# Fitting a minibinder to FlhC

A phenylalanine sits amid the helices of one face of FlhC, a flagellar transcriptional regulator from Burkholderiaceae. Nonpolar side chains surround it, with charged ones farther out. Our starting minibinder, 66 residues long, covers this site with two helices and the loop between them.

Target sequence: MLTVGSQPTLNERIARVLIQSGTRRPVVKSMSRVPDPKIDQMYTQEIGRNSTSGQLPSSLEWFTKTHRIQMHAAFLLLAYRRIHKSLRSGTFEGMMPDSIPRIAFTRTLTWYHEICGGQDNAIISSQRLYTLIRTFADAQSINQRGNEAAEIKLHHCATCKLPLIVPRHYTEYHCAEHKPKGRRSTKG

Starting binder: MTKEEKKEQLLRVFEDLPDESGGRESAELSRRERELLEEFFKANGWSDEERAEFKAELARRRRRRR

Predicted structure:
Amino acid sequence: MLTVGSQPTLNERIARVLIQSGTRRPVVKSMSRVPDPKIDQMYTQEIGRNSTSGQLPSSLEWFTKTHRIQMHAAFLLLAYRRIHKSLRSGTFEGMMPDSIPRIAFTRTLTWYHEICGGQDNAIISSQRLYTLIRTFADAQSINQRGNEAAEIKLHHCATCKLPLIVPRHYTEYHCAEHKPKGRRSTKG
Amino acid sequence: MTKEEKKEQLLRVFEDLPDESGGRESAELSRRERELLEEFFKANGWSDEERAEFKAELARRRRRRR
């Protein structure tokens, strides 16, 4: 409760969850629409100190550093899309269109932290999830499938169709199980 | 989130991981899919019985999806 005797708004509920998840101010502001002075107040109340300073991670190539990261990223993108679709089909009355992506992000993040056994175990931080989802949301507005973004794309293993986040310019990316013998894999 | 809600959401996401266009021949879990599931099973303390039930239900869902 942010104030005695009042109900928190949707935006304040989103902000609280994101702050508790270790999310930095620019992402909290973007997803919750709460003004900076209020975010600072909420950070102090929830965490007991000011928000963490520093640059947001912006490297898209980071998502291709290891196969585990590639799998987690593809998994999270697909989970976000499923939650987003579920929200659109489940309750449309009284819900503003711009609330659905913000709620879907927040639910994806909290669910990911839960299935990882805690946020400290999540290899993809909330800041990186934000970058991932925004990158592919922009791609979706430009092309029908939304699978290709600036430097990365959602690709399926050429053999088993396992989804992976891979560098945009590479084709025939295989999972480790189906890597062709004697051929060098694509970088990523 | 309850244990059942986590299970259902995990089933739904994993059901859709393979591309639908190639899903018939990819109903089996790849090694990397098994590793990812085992990572989440371990993190949540699921018993061997719970893991087997999950995998069986996932296989059933993937077959119906075809």

All structures here are computed, and each effect comes from a prediction of the interface, not from a measurement. Mutations always refer to the binder and go into the working design, meaning the best one so far.

## Around the central phenylalanine

Introducing V13Y into the binder's first helix lowers its predicted affinity. Valine rests against the target's F75, A79 and W111, and tyrosine reaches the same three. Nearby, the binder's L10 picks up target I115, while its R12 loses a backbone hydrogen bond with target R82. The larger ring may nudge the helix without finding new partners of its own. Valine stays.

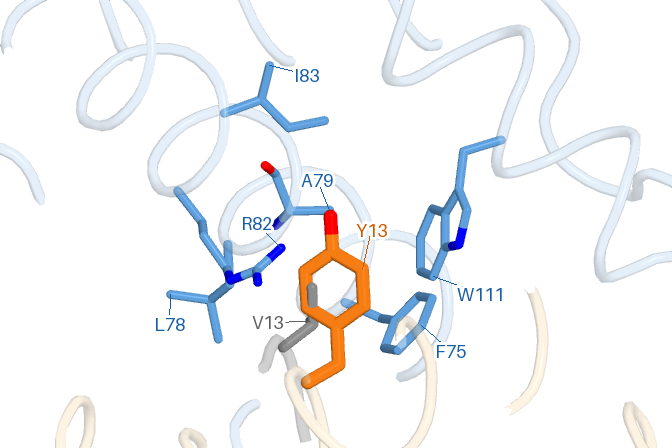
V13Y near target F75, A79 and W111, with the old side chain gray, the new one orange and target residues blue. The close-ups each come from a single predicted structure, whose polar contacts are dashed; the description keeps to bonds found in a majority of the models.

F40H, placed in the second helix, shifts predicted binding very unfavorably. Phenylalanine lies against the target's H72, F75 and I115, whereas the histidine variant has no reliable docked position. Histidine keeps a ring, but a smaller, more polar one that probably suits this greasy patch poorly.

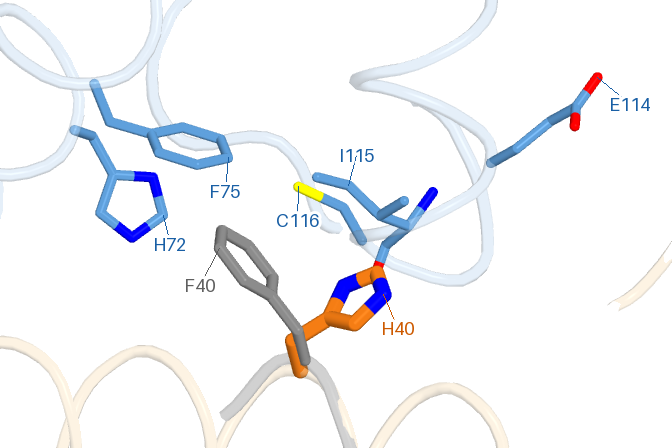
F40H, overlaid on the earlier pose, with target H72, F75 and I115.

## The loop and the ends of the second helix

The variant combining D19E and R32K is predicted to bind less strongly than the working design. In the loop, D19 touches the target's H156 and makes a backbone-to-backbone hydrogen bond with its K161; glutamate holds no lasting contact. On the second helix, lysine gives up arginine's hydrogen bond to target H67 but reaches M71 and L162 and forms a salt bridge with E177. Losing the loop's anchor could outweigh those gains, though the two mutations cannot be judged separately. Neither is kept.

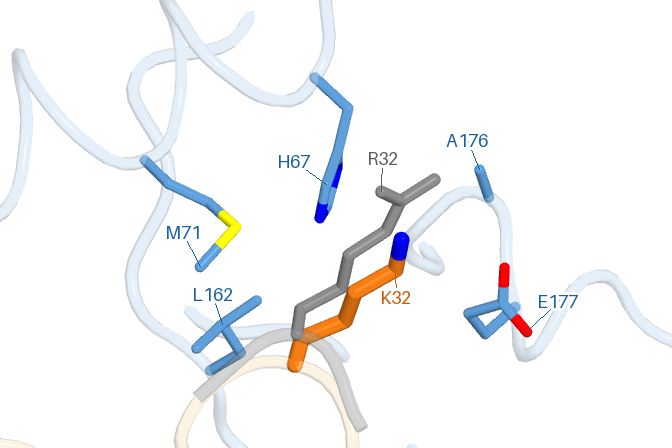
R32K with target H67, M71, L162 and E177.

Next to the working design, a variant with E33S and N44Q binds better in the model. Both mutations actually give something up. Serine only grazes the target's L162, where glutamate rested, and glutamine stays against target I115 without asparagine's hydrogen bond to its backbone. Farther off, the binder's K6 gains a backbone hydrogen bond with target W111 and a salt bridge with E114, while a few other first-helix contacts drop away. The benefit may be indirect, and neither mutation can claim it alone. Both join the working design.

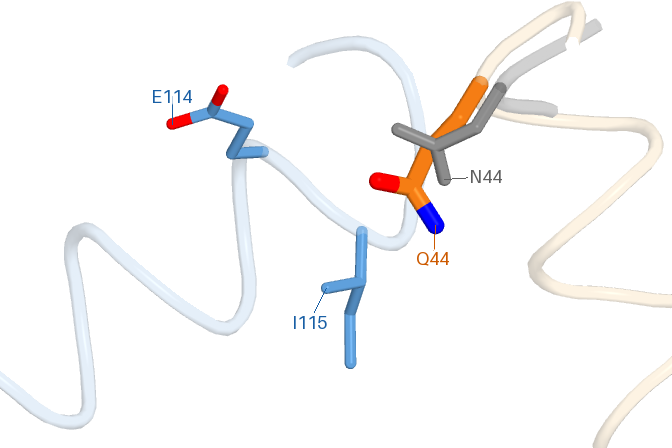
N44Q beside target E114 and I115.

## Side chains along the helices

L10I makes the binder's predicted grip much weaker. Leucine, on the first helix, leans on the target's W111; with isoleucine, the model cannot place the binder with confidence. The two are equally large, so shape is the likely issue: isoleucine branches next to the backbone and may fit this space badly.

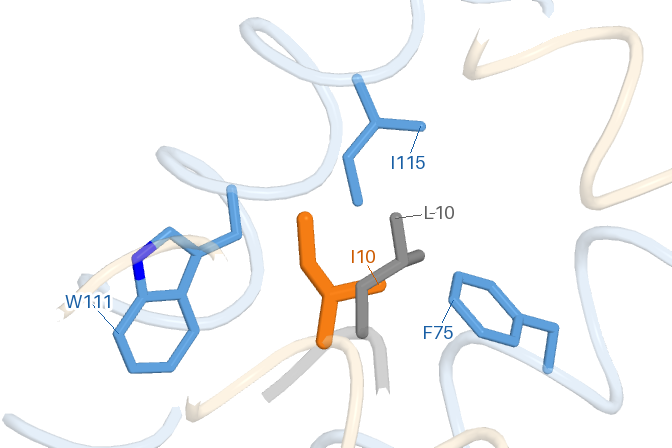
L10I with target F75, W111 and I115.

Under E39L, predicted affinity falls sharply. This second-helix glutamate forms a salt bridge with the target's R68 and a hydrogen bond with H72. Leucine can do neither, which plausibly explains why no dependable complex emerges.

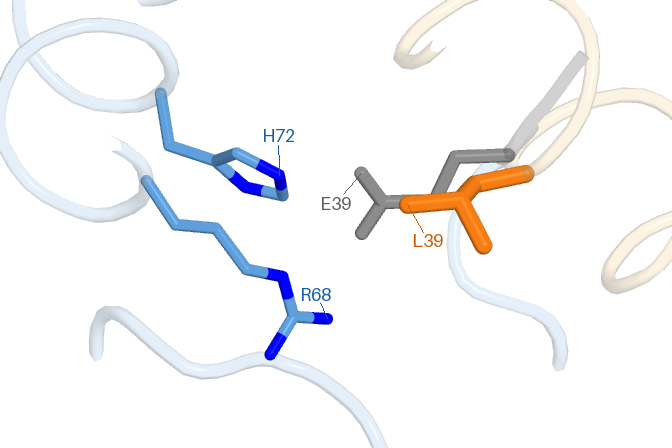
E39L, overlaid on the earlier pose, facing target R68 and H72.

Introducing F14V into the first helix reduces modelled affinity. Both side chains touch the target's F75, but valine offers less surface and no aromatic ring, so the contact is probably poorer. The binder's Q9 also loses a hydrogen bond to the backbone of target A79, although R12 regains its bond with target R82.

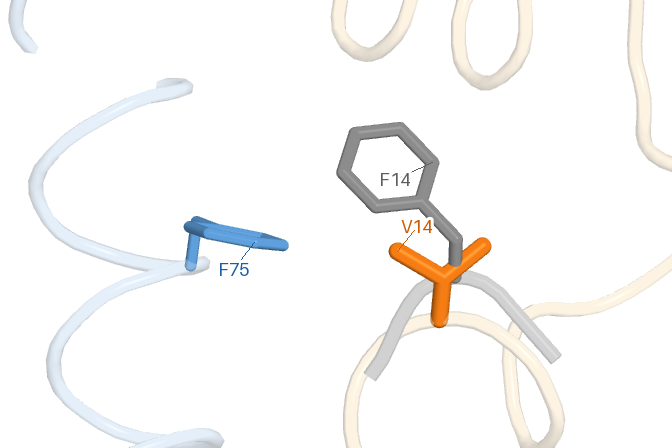
F14V against target F75.

R12F, also on the first helix, moves predicted binding far in the unfavorable direction. Arginine sits close to the target's R82, positive beside positive. Phenylalanine removes that repulsion, keeps the contact and adds a backbone hydrogen bond, and the binder's E15 now pairs with R82 too. These local changes do not explain the drop. The cost may lie along the helix, where the binder's K6 lets go of target W111 and Q9 loses its bond to target A79.

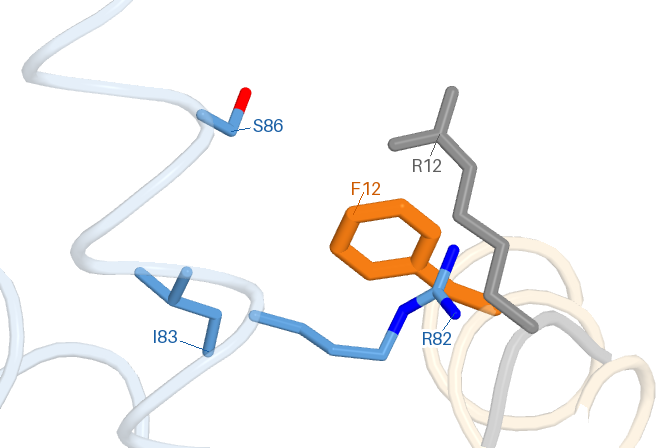
R12F near target R82, I83 and S86.

The A43G variant is expected to bind less strongly than the working design. Near the end of the second helix, alanine's methyl group meets the target's C116, while glycine merely brushes I115, C116 and G117. Removing the methyl likely costs both a snug contact and some helix stability.

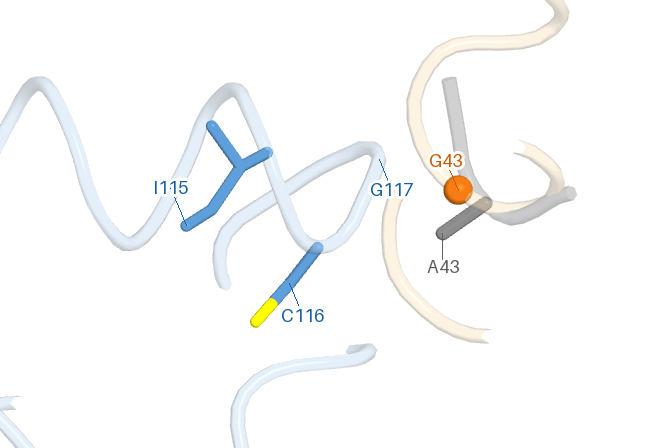
A43G with target I115, C116 and G117.

Compared with the working design, the variant carrying E39S and Q44N binds far worse in the prediction. No convincing pose remains, so the links from E39 to target R68 and H72, and from Q44 to target I115, are all in doubt. Serine is short and uncharged, and the earlier E39L result makes position 39 the natural suspect. Still, this design also undoes half of a helpful pair, so the blame may be shared.

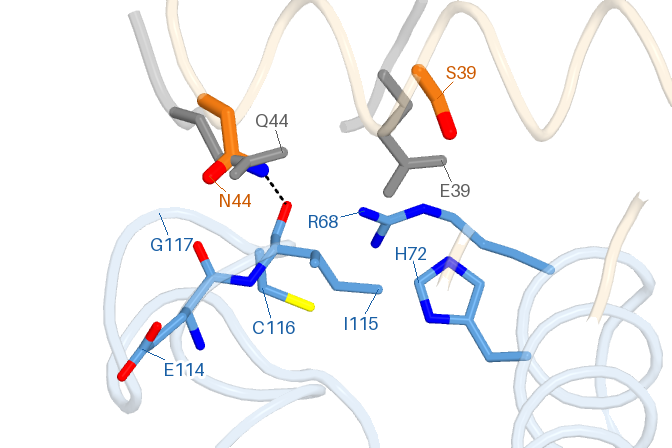
E39S and Q44N with target R68, H72, E114 and I115.

## The margins of the site

S30F leaves the binder with much weaker modelled binding. This loop serine sits just before the second helix and only skims the target's L162, and the phenylalanine variant finds no settled position. That faint contact explains little. The ring may crowd the junction, or serine may be needed to cap the start of the helix.

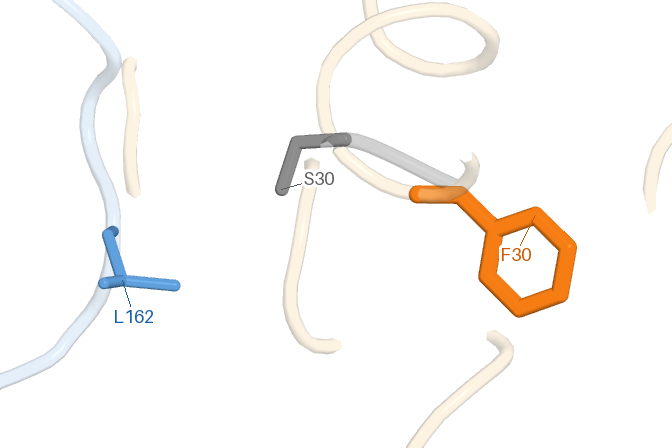
S30F, overlaid on the earlier pose, near target L162.

Under Q9L, predicted affinity goes up. Glutamine, on the first helix, touches the target's I83 and W111 and hydrogen-bonds to the backbone of A79. Leucine gives up that bond but nestles against A79, R82, I83 and W111, and the binder's L10 regains contact with target F75. In this largely nonpolar corner, hydrophobic packing seems worth more than the hydrogen bond. Q9L is carried forward.

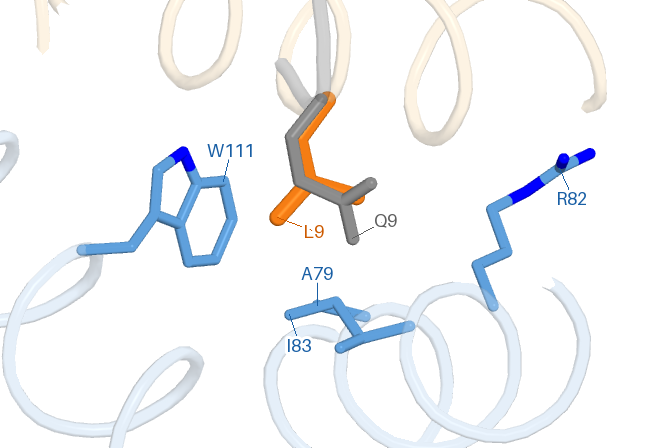
Q9L among target A79, R82, I83 and W111.

Introducing L29E into the loop cuts predicted affinity steeply. Leucine has no consistent contact with the target, yet with glutamate the binder's placement becomes uncertain. Contacts offer no explanation here; perhaps leucine supports the loop's own shape in a way a charged residue cannot.

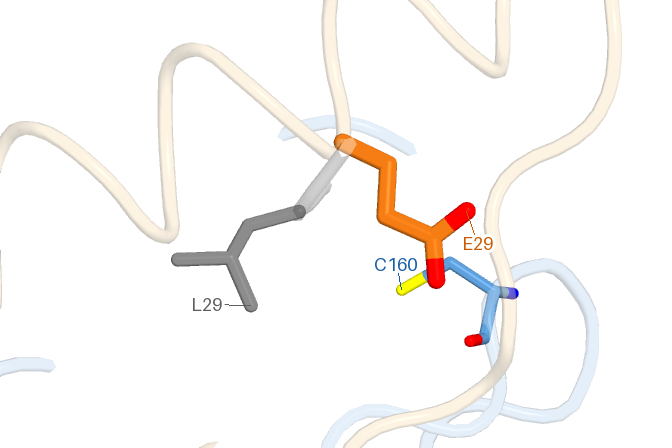
L29E, overlaid on the earlier pose, near target C160.

## The nonpolar floor and the neighboring strand

F40S, placed in the working design, is strongly unfavorable for computed binding. The ring that spans the target's H72, F75 and I115 shrinks to a small polar group, and the model again yields no trustworthy complex. Together with F40H, this suggests the second helix needs a large hydrophobic side chain here.

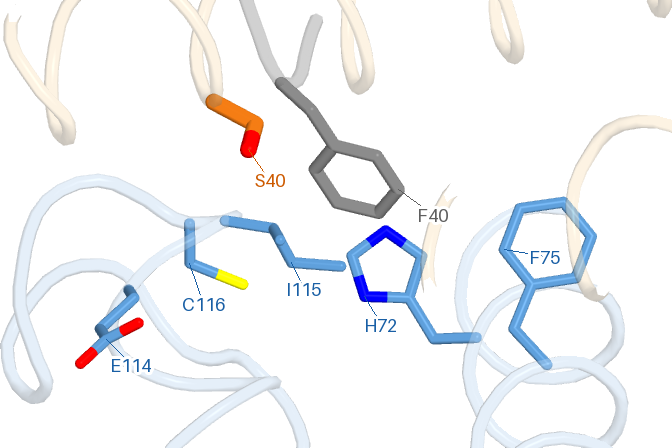
F40S, overlaid on the earlier pose, with target H72, F75 and I115.

The L17Y variant is predicted to bind more strongly than the working design. At the start of the loop, leucine touches only the target's P163. Tyrosine keeps that contact and adds L78 and L162, bridging a target helix and strand. The binder's neighboring P18 also settles against target C160 and L162. There appears to be room for a broad ring here, and L17Y enters the working design.

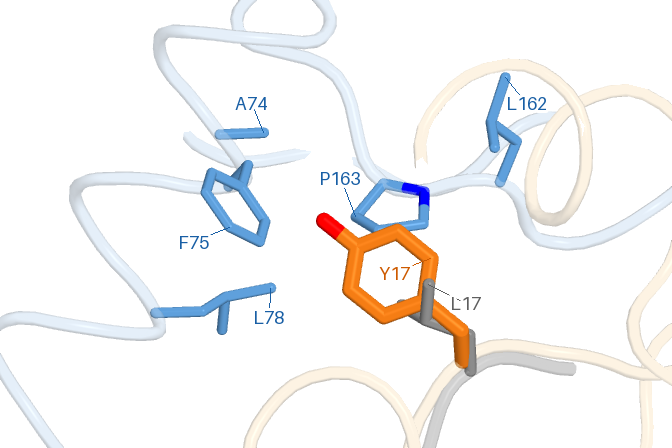
L17Y with target L78, L162 and P163.

Next to the working design, the L36D variant binds far worse in the model. Leucine, on the second helix, covers the target's M71 and F75, whereas aspartate hardly reaches M71. The binder's E39 also loses its hydrogen bond to target H72, and R32 slips off target L162. A short, charged side chain is probably costly on this oily surface, so leucine stays.

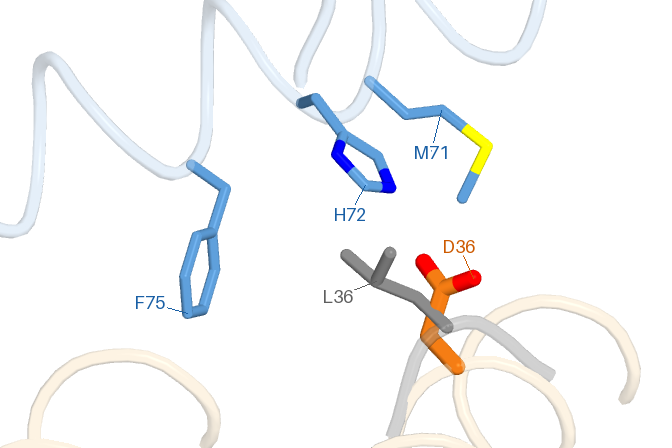
L36D with target M71, H72 and F75.

## What FlhC wants from a binder

The best design overall carries Q9L, L17Y, E33S and N44Q. Its interface is modelled with confidence, and it is predicted to bind far better than the starting binder.

Final binder: MTKEEKKELLLRVFEDYPDESGGRESAELSRRSRELLEEFFKAQGWSDEERAEFKAELARRRRRRR

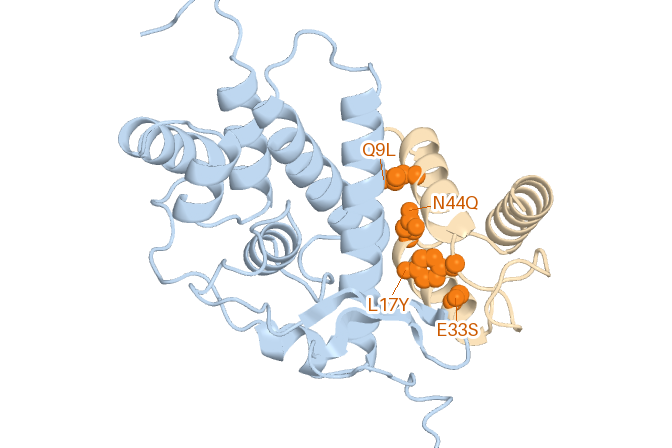
The final complex, with the target pale blue, the binder pale orange and side chains that differ from the start as orange spheres.

The predictions favor a hydrophobic core around the target's F75, built from the binder's L10, V13, F14, L36 and F40. Shape matters within it: leucine over isoleucine at 10, compact valine at 13, and phenylalanine at 14 and 40. They also favor extending that core, with leucine at 9 against target I83 and W111, tyrosine at 17 against L78, L162 and P163, and alanine at 43 against C116.

At the rim, the modelled interface pairs opposite charges. The best-supported pair is binder E39 with target R68, backed by a hydrogen bond to H72. Binder K6 also meets target E114, D16 meets R82, and R31 and R32 meet E177, though none of these was tested alone. S33 and Q44 are favored as a pair.

The predictions argue against polar or charged residues at binder positions 36 and 40, and against removing the acid at 39. They also favor keeping R12, L29 and S30, even though their contacts make them look easy to replace.